Engineer: The target is a Rossmann fold nucleotide-binding protein from Flavobacteriaceae, possibly Smf, and perhaps just one domain of it.

Target sequence: MQDAQKTAIQKQLFVELDTTEKVIYNYLKENEKQQLDIIAINCNLPIFKVAGILLNMELKGVVRPLPGKLFEIL

The starting binder is a 118-residue nanobody: QVQLQESGGGLVQAGGSLRLSCAASGTTFRLAPVGWYRQAPGKERELVAGISSFDMIAYADSVKSRFTISRDNAKNTVYLQMNSLKPEDTAVYYCAARLYGLPRRRYWGQGTQVTVSS

Predicted complex (target, then binder):
């Protein structure tokens, strides 16, 4: 049980994240699902950049979108 | 076997248009996040346009208003319409997707060259 959780987390951490992606990842890790606009405000990033960053992270398999422009880490 | 195949690249004069296609075989694009990336010589691969599993669309600033991404589920194909092309758009363009129901990883096409002459 504990080993399966650790392996899943380590597989996501093996995905290469750039500096800005790491900021968003760590924010979502601490704050659970958050709306796109709130991510932008609290990560101090322009909203239009956050949309592209989150999409890139979705393609990397580290976040998923939810209804209402919410995002959470996988 | 799952493959993504890009097509529609080529040589075009500045101001011209191209439509890139990314067709999936062996699976479906339905509900899949899909992105178009490009890589110019000596540069890192960058996302230029994408559509998420919840239909959020994003564009790089450099291609905003000139490029349009769309999805045609009946043809299992994602398109990138590229208008008002500039020499700076010269790159190899790659399609990428996370395809559900298969090993949950990002799949890449082989790339298609786009060359924009002045």
């Amino acid at each position: 049980m504990q080993d399966a959780q650790k392996t899943a987390i380590q597989k996501q951490l093996f995905v290469e994240l750039d500096t800005t992606e790491k900021v968003i990842y760590n924010y979502l890790k601490e704050n659970e699902k958050q709306q796109l606009d709130i991510i932008a405000i609290n990560c101090n990033l322009p909203i239009f950049k956050v949309a592209g960053i989150l999409l890139n992270m979705e393609l990397k398999g580290v976040v998923r979108p939810l209804p209402g422009k919410l995002f959470e880490i996988l | 076997q799952v493959q993504l195949q890009e097509s529609g690249g080529g040589l075009v004069q500045a101001g011209g248009s191209l439509r890139l296609s990314c067709a999936a075989s062996g699976t479906t694009f339905r509900l899949a996040p899909v992105g178009w990336y490009r890589q110019a010589p000596g540069k890192e691969r960058e996302l230029v346009a994408g559509i998420s599993s919840f239909d959020m669309i994003a564009y790089a600033d450099s291609v905003k208003s000139r490029f349009t991404i769309s999805r045609d589920n009946a043809k299992n194909t994602v398109y990138l319409q590229m208008n008002s092309l500039k020499p700076e758009d010269t790159a190899v363009y790659y399609c990428a997707a996370r395809l559900y129901g298969l090993p949950r990883r990002r799949y890449w096409g082989q790339g298609t060259q786009v060359t924009v002459s002045s």

How does it sit?

Analyst: Every structure and outcome here is a model prediction, not an experimental result. Numbering is sequential along each chain, with no antibody scheme.

The binder covers a target helix and the neighbouring strands. On the helix, binder Pro33 rests against Glu58 and Leu59, Ser53 hydrogen-bonds to Glu58, and Arg98 bonds to the Leu59 backbone. From the framework, Tyr37 bonds to target Asn56 and Leu47 lies against Leu55. Binder Phe54 and Met56 reach the strands.

Each round mutates the binder and compares it with the reference, the best design so far.

Engineer: Phe54 in CDR2 lies against target Pro65, Leu66 and Pro67. I claim p.Phe54Leu would impair recognition. True?

Analyst: Not true; predicted recognition improves, making this the reference. Leucine keeps the same partners, while binder Leu47 gains target Gly52 and binder Met56 loses Ala51. A smaller hydrophobic side chain may fit this patch more comfortably.

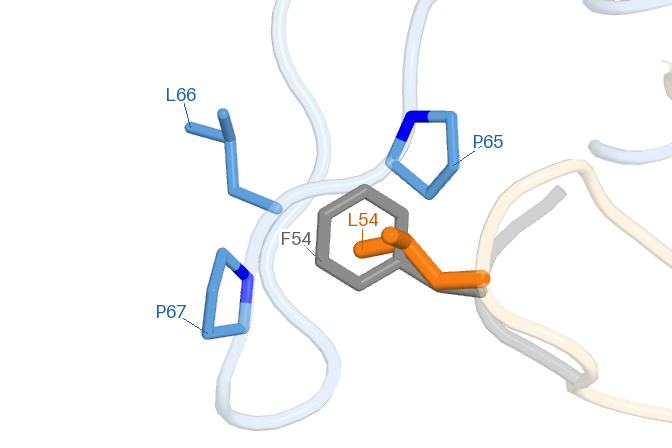
Close-up of p.Phe54Leu by target Pro65, Leu66 and Pro67, with the old side chain gray, the new one orange and target residues blue. Here and below, any dashes link polar atoms that lie close in one sampled model; the text counts only contacts that most of the models share.

Engineer: Ser52 in CDR2 grazes target Leu55, Glu58 and Pro65, and Ala97 in CDR3 grazes Leu59. Is p.Ser52Gly + p.Ala97Leu worse than the reference?

Analyst: Yes, it is predicted to be far worse. The binder shifts, Leu97 finds no stable partner, and binder Leu47 and Ala58 lose helix contacts. Either a looser CDR2 or added bulk at 97 could be responsible.

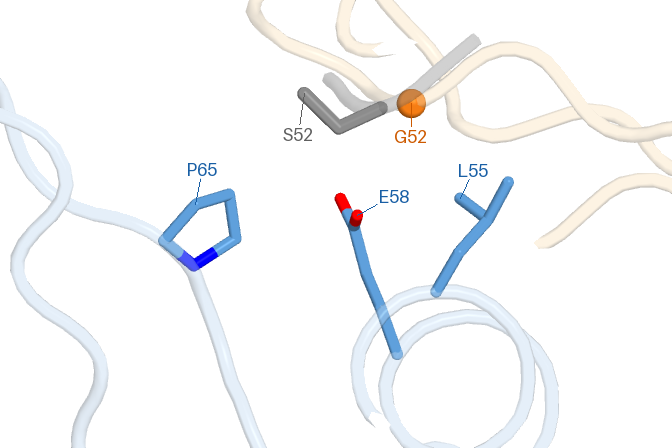
Close-up of p.Ser52Gly with target Leu55, Glu58 and Pro65.

Engineer: Ala32 in CDR1 has no stable contact, while Arg106 in CDR3 leans on target Leu59. Does p.Ala32Ser + p.Arg106Glu raise, lower or preserve binding?

Analyst: It lowers predicted binding. Ser32 remains unengaged, and Glu106 meets target Phe14 instead of Leu59. Uncovering that leucine may be the cost, though this pair cannot separate the mutations.

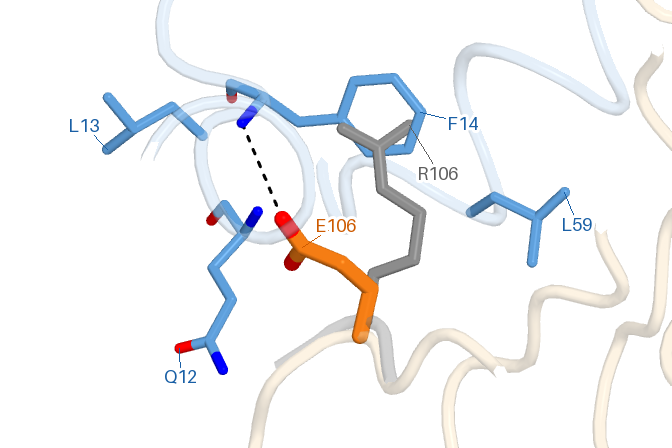
Close-up of p.Arg106Glu with target Phe14 and Leu59, the old binder laid onto the new pose.

Engineer: Pro33 in CDR1 touches target Glu58 and Leu59. Arg98 in CDR3 bonds to the backbone of Leu59 and Lys60. Quickly, does p.Pro33Lys + p.Arg98Ser bind better?

Analyst: No, modelled binding is far worse, and no reliable placement emerges. Putting a long charged chain at 33 while removing arginine's hydrogen bond donors probably disrupts the hold on the helix end.

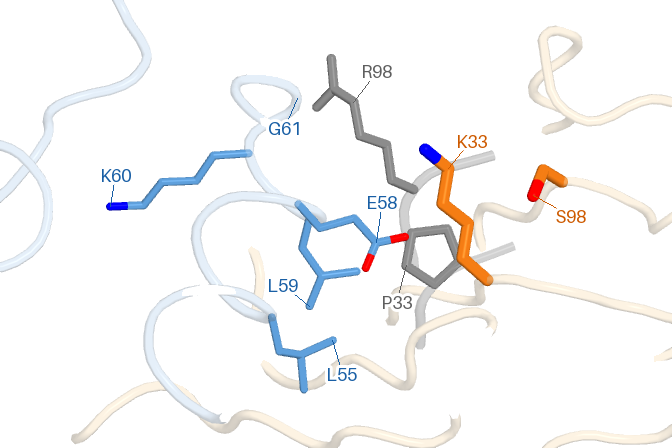
Close-up of p.Pro33Lys + p.Arg98Ser with target Glu58, Leu59 and Lys60.

Engineer: Besides those bonds, Arg98 presses against target Leu59 and Gly61. Does p.Arg98Lys alone make a better binder?

Analyst: No, a worse one in the prediction. Lysine keeps the packing but loses the backbone bonds. Positive charge alone seems insufficient: arginine's broad guanidinium group can reach several of the carbonyls exposed where a helix ends.

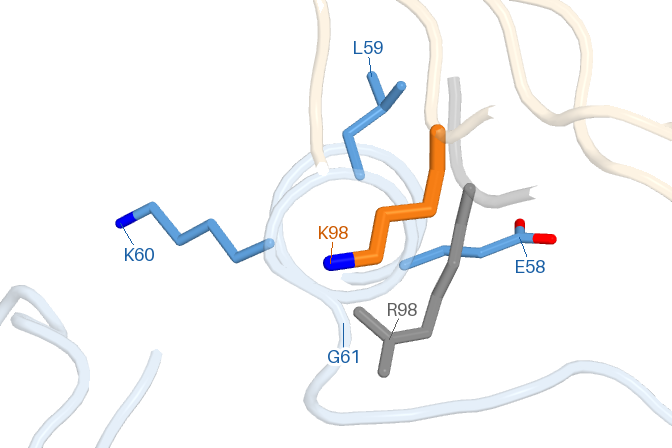
Close-up of p.Arg98Lys with target Leu59, Lys60 and Gly61.

Engineer: Back to Pro33, against target Glu58 and Leu59. Suppose I say p.Pro33Val would impair recognition. True?

Analyst: True, predicted recognition is impaired. Valine keeps both partners and adds target Leu55, and binder Met56 gains Pro65, so the contacts don't explain the decline. Losing proline's restraint on the loop is one possibility.

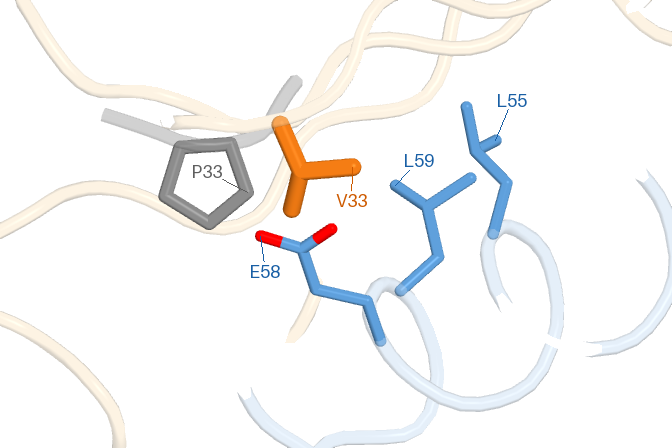
Close-up of p.Pro33Val with target Leu55, Glu58 and Leu59.

Engineer: Is p.Pro33Tyr, replacing that same proline beside target Glu58 and Leu59, worse than the reference?

Analyst: Yes, far worse by prediction, with no trustworthy binding arrangement. Position 33 lies directly against the helix, where an aromatic ring probably has too little room.

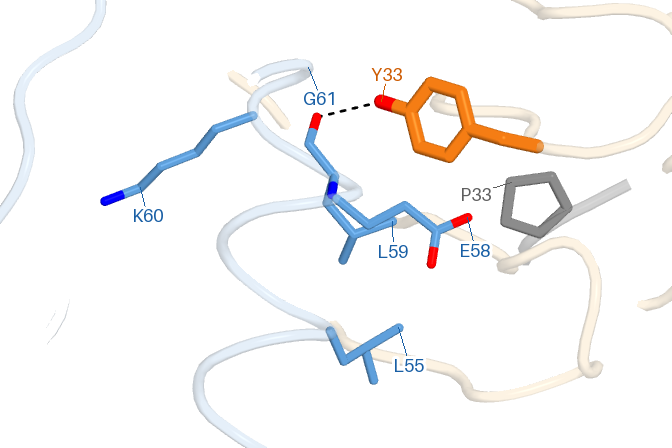
Close-up of p.Pro33Tyr with target Leu55, Glu58 and Leu59.

Engineer: Val34 in CDR1 brushes target Leu55 and Leu59, and Ala97 brushes Leu59. Consider p.Val34Ile + p.Ala97Pro. Does binding rise, fall or hold?

Analyst: Predicted binding falls sharply. Ile34 brushes only Leu59 and Pro97 has no lasting contact. Despite new contacts elsewhere, binder Tyr37 loses its bond to Asn56 and its packing against Leu59. Proline may distort the base of CDR3, but isoleucine could also contribute.

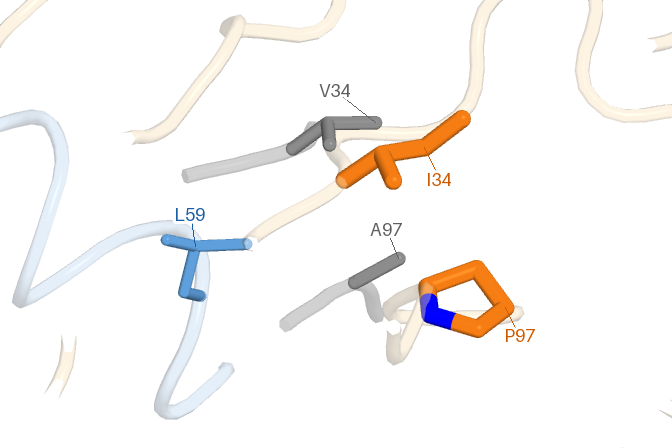
Close-up of p.Val34Ile + p.Ala97Pro with target Leu59.

Engineer: Gly50 in CDR2 only skims target Leu55. Does p.Gly50Asn improve binding?

Analyst: No, it is expected to bind far worse, and the binder cannot be placed with confidence. Having no side chain here probably lets the helix approach closely, whereas asparagine would push a polar group toward the hydrophobic leucine.

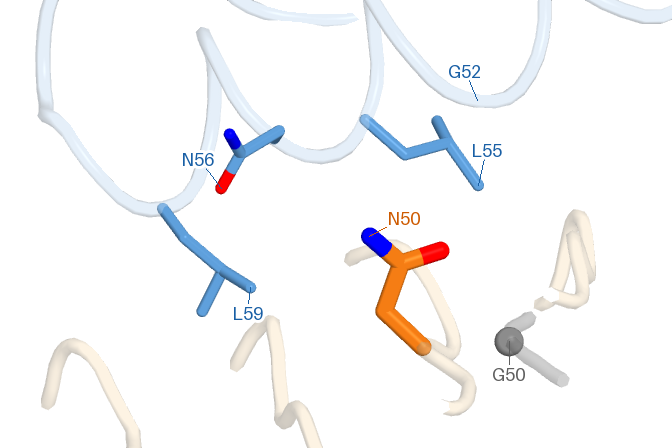
Close-up of p.Gly50Asn with target Gly52, Leu55, Asn56 and Leu59.

Engineer: Pro33 touches target Glu58 and Leu59, and Ser53 in CDR2 bonds to Glu58 through backbone and side chain. Does p.Pro33Ser + p.Ser53Asp make a better binder?

Analyst: No, a far worse one, as modelled. Ser33 bonds to Glu58 but leaves Leu59, and Asp53 trades serine's bonds for a negative charge beside the glutamate. Binder Leu47 and Arg98 also lose contacts. Repulsion is a likely contributor, though it isn't isolated.

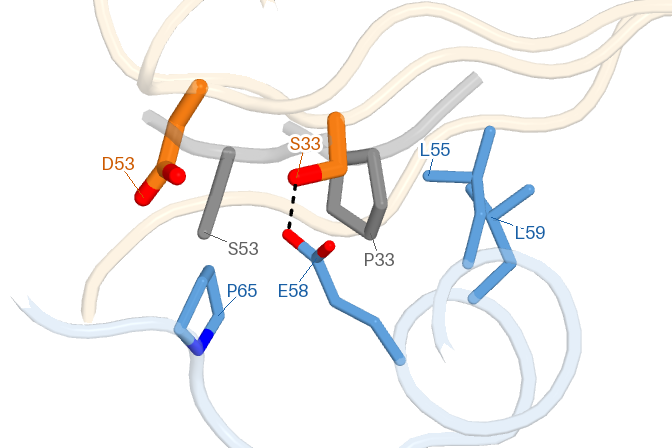
Close-up of p.Pro33Ser + p.Ser53Asp with target Glu58 and Leu59.

Engineer: Pro33 and Arg106 both touch target Leu59, and the proline also meets Glu58. True or false: p.Pro33Val + p.Arg106Ile would impair recognition?

Analyst: False; predicted recognition stays steady, and the reference stands. Val33 again adds Leu55, and Ile106 keeps Leu59. Since valine alone fares worse, isoleucine appears to compensate, perhaps by offering a good hydrophobic partner for that leucine.

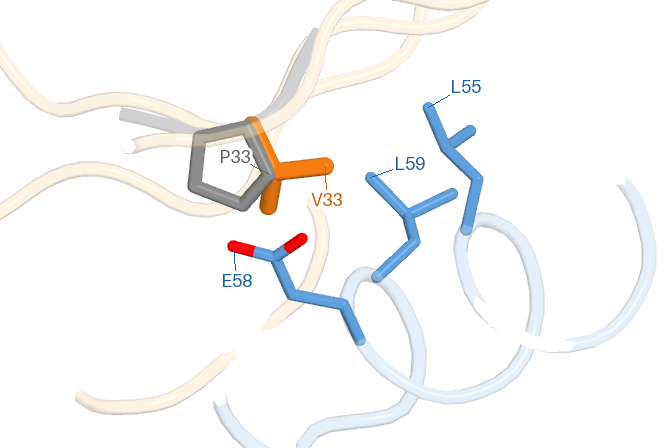
Close-up of p.Pro33Val with target Leu55, Glu58 and Leu59.

Engineer: Ser52 lightly touches target Leu55, Glu58 and Pro65. Is p.Ser52Thr worse than the reference?

Analyst: No, it is predicted to be better, so Thr52 joins Leu54 in the reference. The same light contacts remain and offer no clear explanation. Threonine keeps the hydroxyl, and its added methyl may fill a little space or steady CDR2.

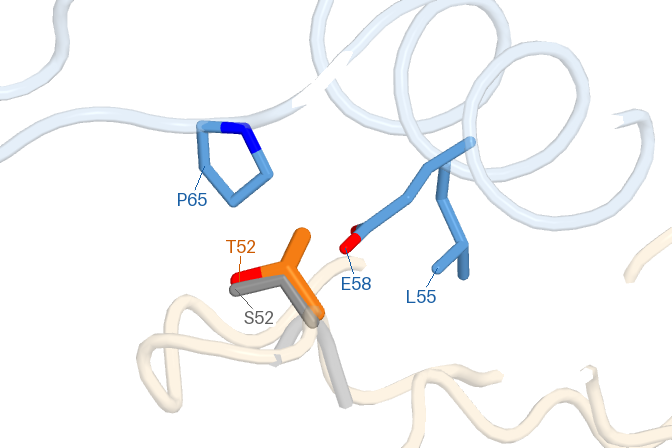
Close-up of p.Ser52Thr with target Leu55, Glu58 and Pro65.

Engineer: Pro33 still meets target Glu58 and Leu59. Arg98 bonds to the Leu59 backbone and touches Gly61. Does p.Pro33Val + p.Arg98Lys raise, lower or preserve binding?

Analyst: It greatly lowers predicted binding, leaving no dependable pose. Each mutation alone hurts the earlier reference, and together they may weaken the grip around Leu59 from both sides.

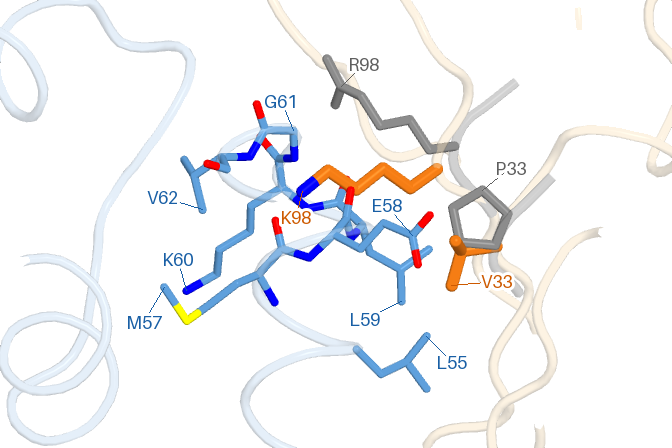
Close-up of p.Arg98Lys + p.Pro33Val with target Glu58, Leu59 and Gly61, the variant laid onto the earlier design's pose.

Engineer: Tyr100 in CDR3 has no consistent target contact, while Pro33 has Glu58 and Leu59. Does p.Pro33Val + p.Tyr100Arg bind better?

Analyst: Yes, predicted binding goes up, and both mutations enter the reference. Val33 adds Leu55. Arg100 makes no stable contact, but binder Arg98 gains bonds to the backbone of Glu58 and Lys60. CDR3 may present it better now, though neither mutation is tested alone on this background.

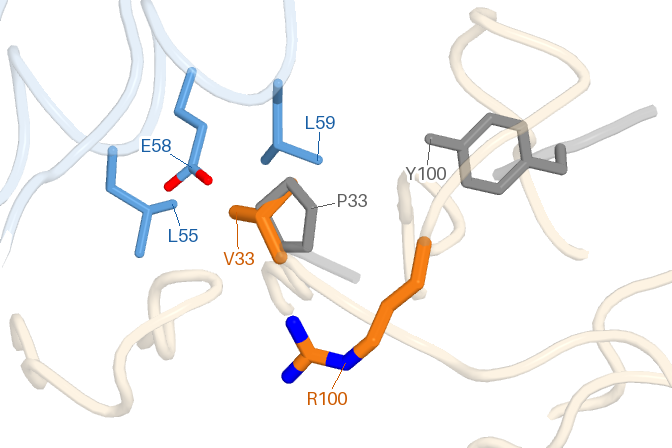
Close-up of p.Pro33Val + p.Tyr100Arg with target Leu55, Glu58 and Leu59.

Engineer: Ala32 has no lasting partner on the target. Does p.Ala32Ser by itself make a better binder?

Analyst: No, it's no different in the prediction, so alanine stays. Serine finds no partner either. This points toward Glu106 as the trouble in their earlier pairing, although the reference has since changed.

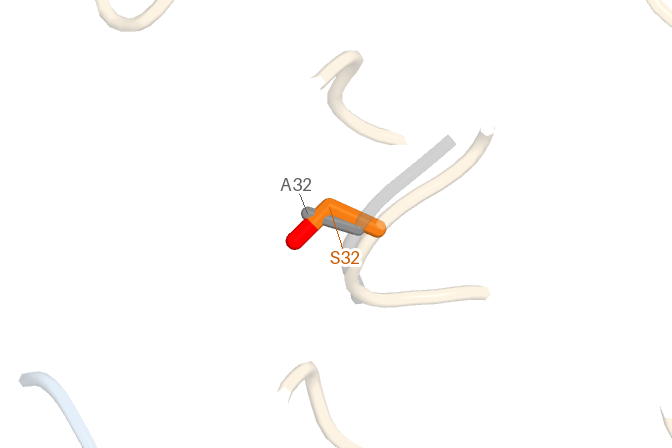
Close-up of p.Ala32Ser, with no target residue near enough to draw.

Engineer: Like Ala32, Arg104 in CDR3 makes no stable contact. I propose that p.Ala32Ser + p.Arg104Asp would impair recognition. True?

Analyst: Not true; computed recognition holds steady, and the reference is unchanged. Neither new residue engages the target, which may be why this combination tolerates a charge reversal.

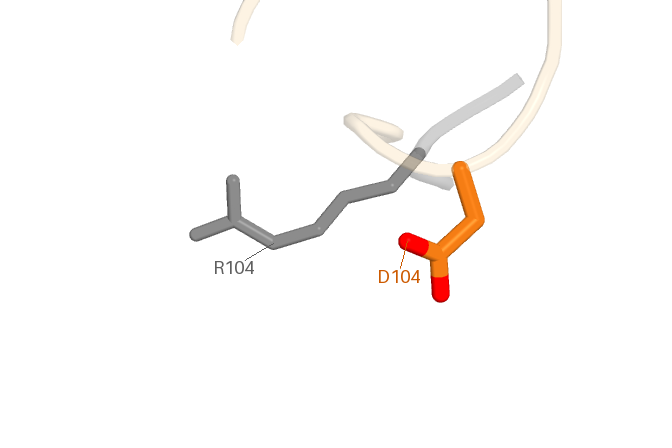
Close-up of p.Arg104Asp, with no target residue in range.

Engineer: Arg30 in CDR1 and Gly101 in CDR3 also lack steady contacts. Is p.Arg30Glu + p.Gly101Leu worse than the reference?

Analyst: Yes, it is predicted to be far worse. Neither replacement engages the target, yet the binder moves and its Tyr37 loses Asn56 and Leu59, which binder Leu47 picks up. CDR3 may need glycine's flexibility, or the charge reversal may matter.

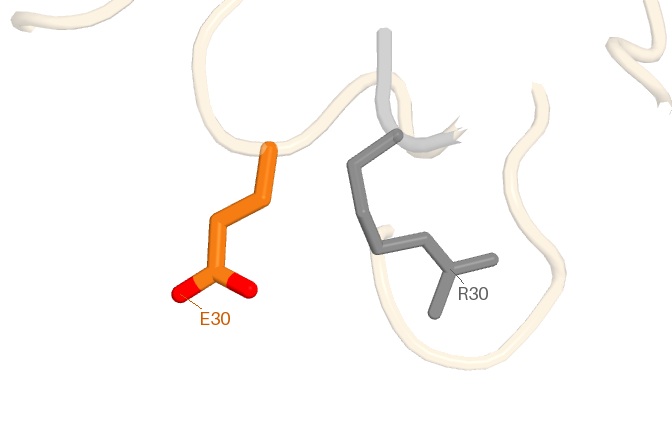
Close-up of p.Arg30Glu, the old binder laid onto the new pose, with no target residue nearby.

Engineer: Consider p.Phe29Leu, at a CDR1 position with no stable target contact. Does it raise, lower or preserve binding?

Analyst: It lowers modelled binding. Leu29 is equally unengaged, and binder Arg98 even gains packing against Lys60, so contacts give no explanation. Phenylalanine here often supports CDR1 from within, and leucine may do that less well.

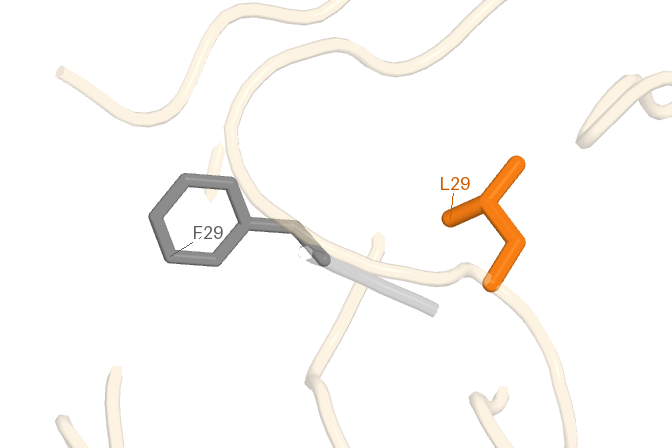
Close-up of p.Phe29Leu, the old binder laid onto the new pose, with no target residue nearby.

Engineer: Arg104, again, has no steady partner. Does p.Arg104Asp alone improve binding?

Analyst: No, it is predicted to bind worse. Aspartate makes no stable contact either, and nothing at the interface explains why it is tolerated alongside Ser32 but not alone.

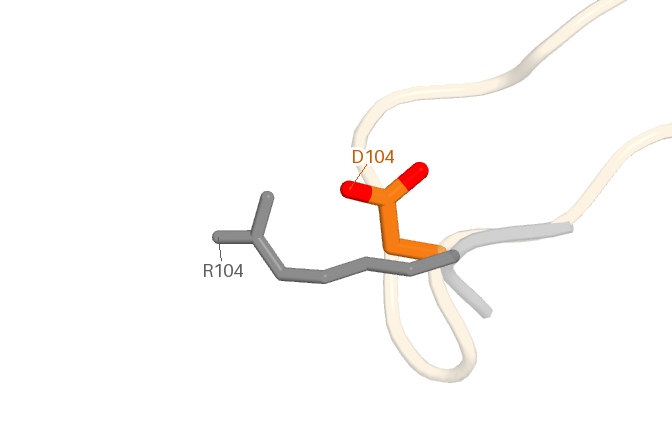
Close-up of p.Arg104Asp, with no target residue close enough to show.

Engineer: Which design is best overall?

Analyst: The one with p.Pro33Val + p.Ser52Thr + p.Phe54Leu + p.Tyr100Arg. Its predicted binding is far better than the start's, with a confidently modelled interface.

Its sequence is: QVQLQESGGGLVQAGGSLRLSCAASGTTFRLAVVGWYRQAPGKERELVAGITSLDMIAYADSVKSRFTISRDNAKNTVYLQMNSLKPEDTAVYYCAARLRGLPRRRYWGQGTQVTVSS

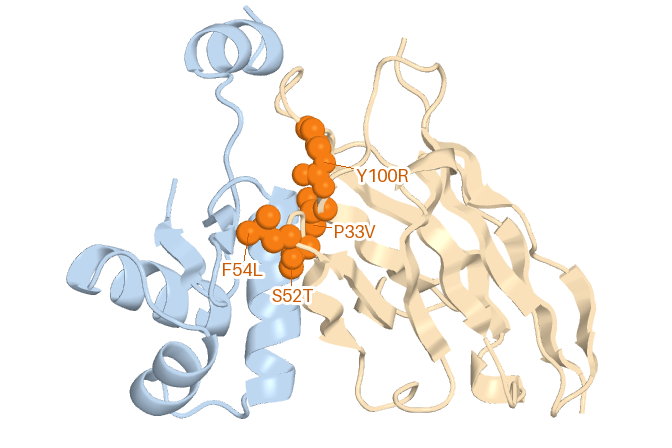
The whole final complex, target pale blue and binder pale orange, with side chains that differ from the start as orange spheres.

Engineer: What does this target want from a binder?

Analyst: The predictions favor compact side chains against the helix bearing target Leu55, Glu58 and Leu59. That means glycine at binder position 50, threonine at 52, which touches Leu55 in the final design, and proline or valine at 33. Valine comes out ahead only alongside Thr52 and Arg100.

They also favor precise hydrogen bonds: binder Ser53 to Glu58, Tyr37 to Asn56, and Arg98 to the backbone at the helix end. Hydrophobic packing completes the interface, with binder Leu47 on the helix, Leu54 on target Pro65 through Pro67, Met56 on Phe71, and arginine or possibly isoleucine at 106 against Leu59.

They disfavor bulk at binder positions 33 and 50 and lysine at 98. Acids at 53 or 106, and leucine or proline at 97, are suspect, though seen only in pairs. Even residues without target contacts, such as binder Phe29, are best changed with caution.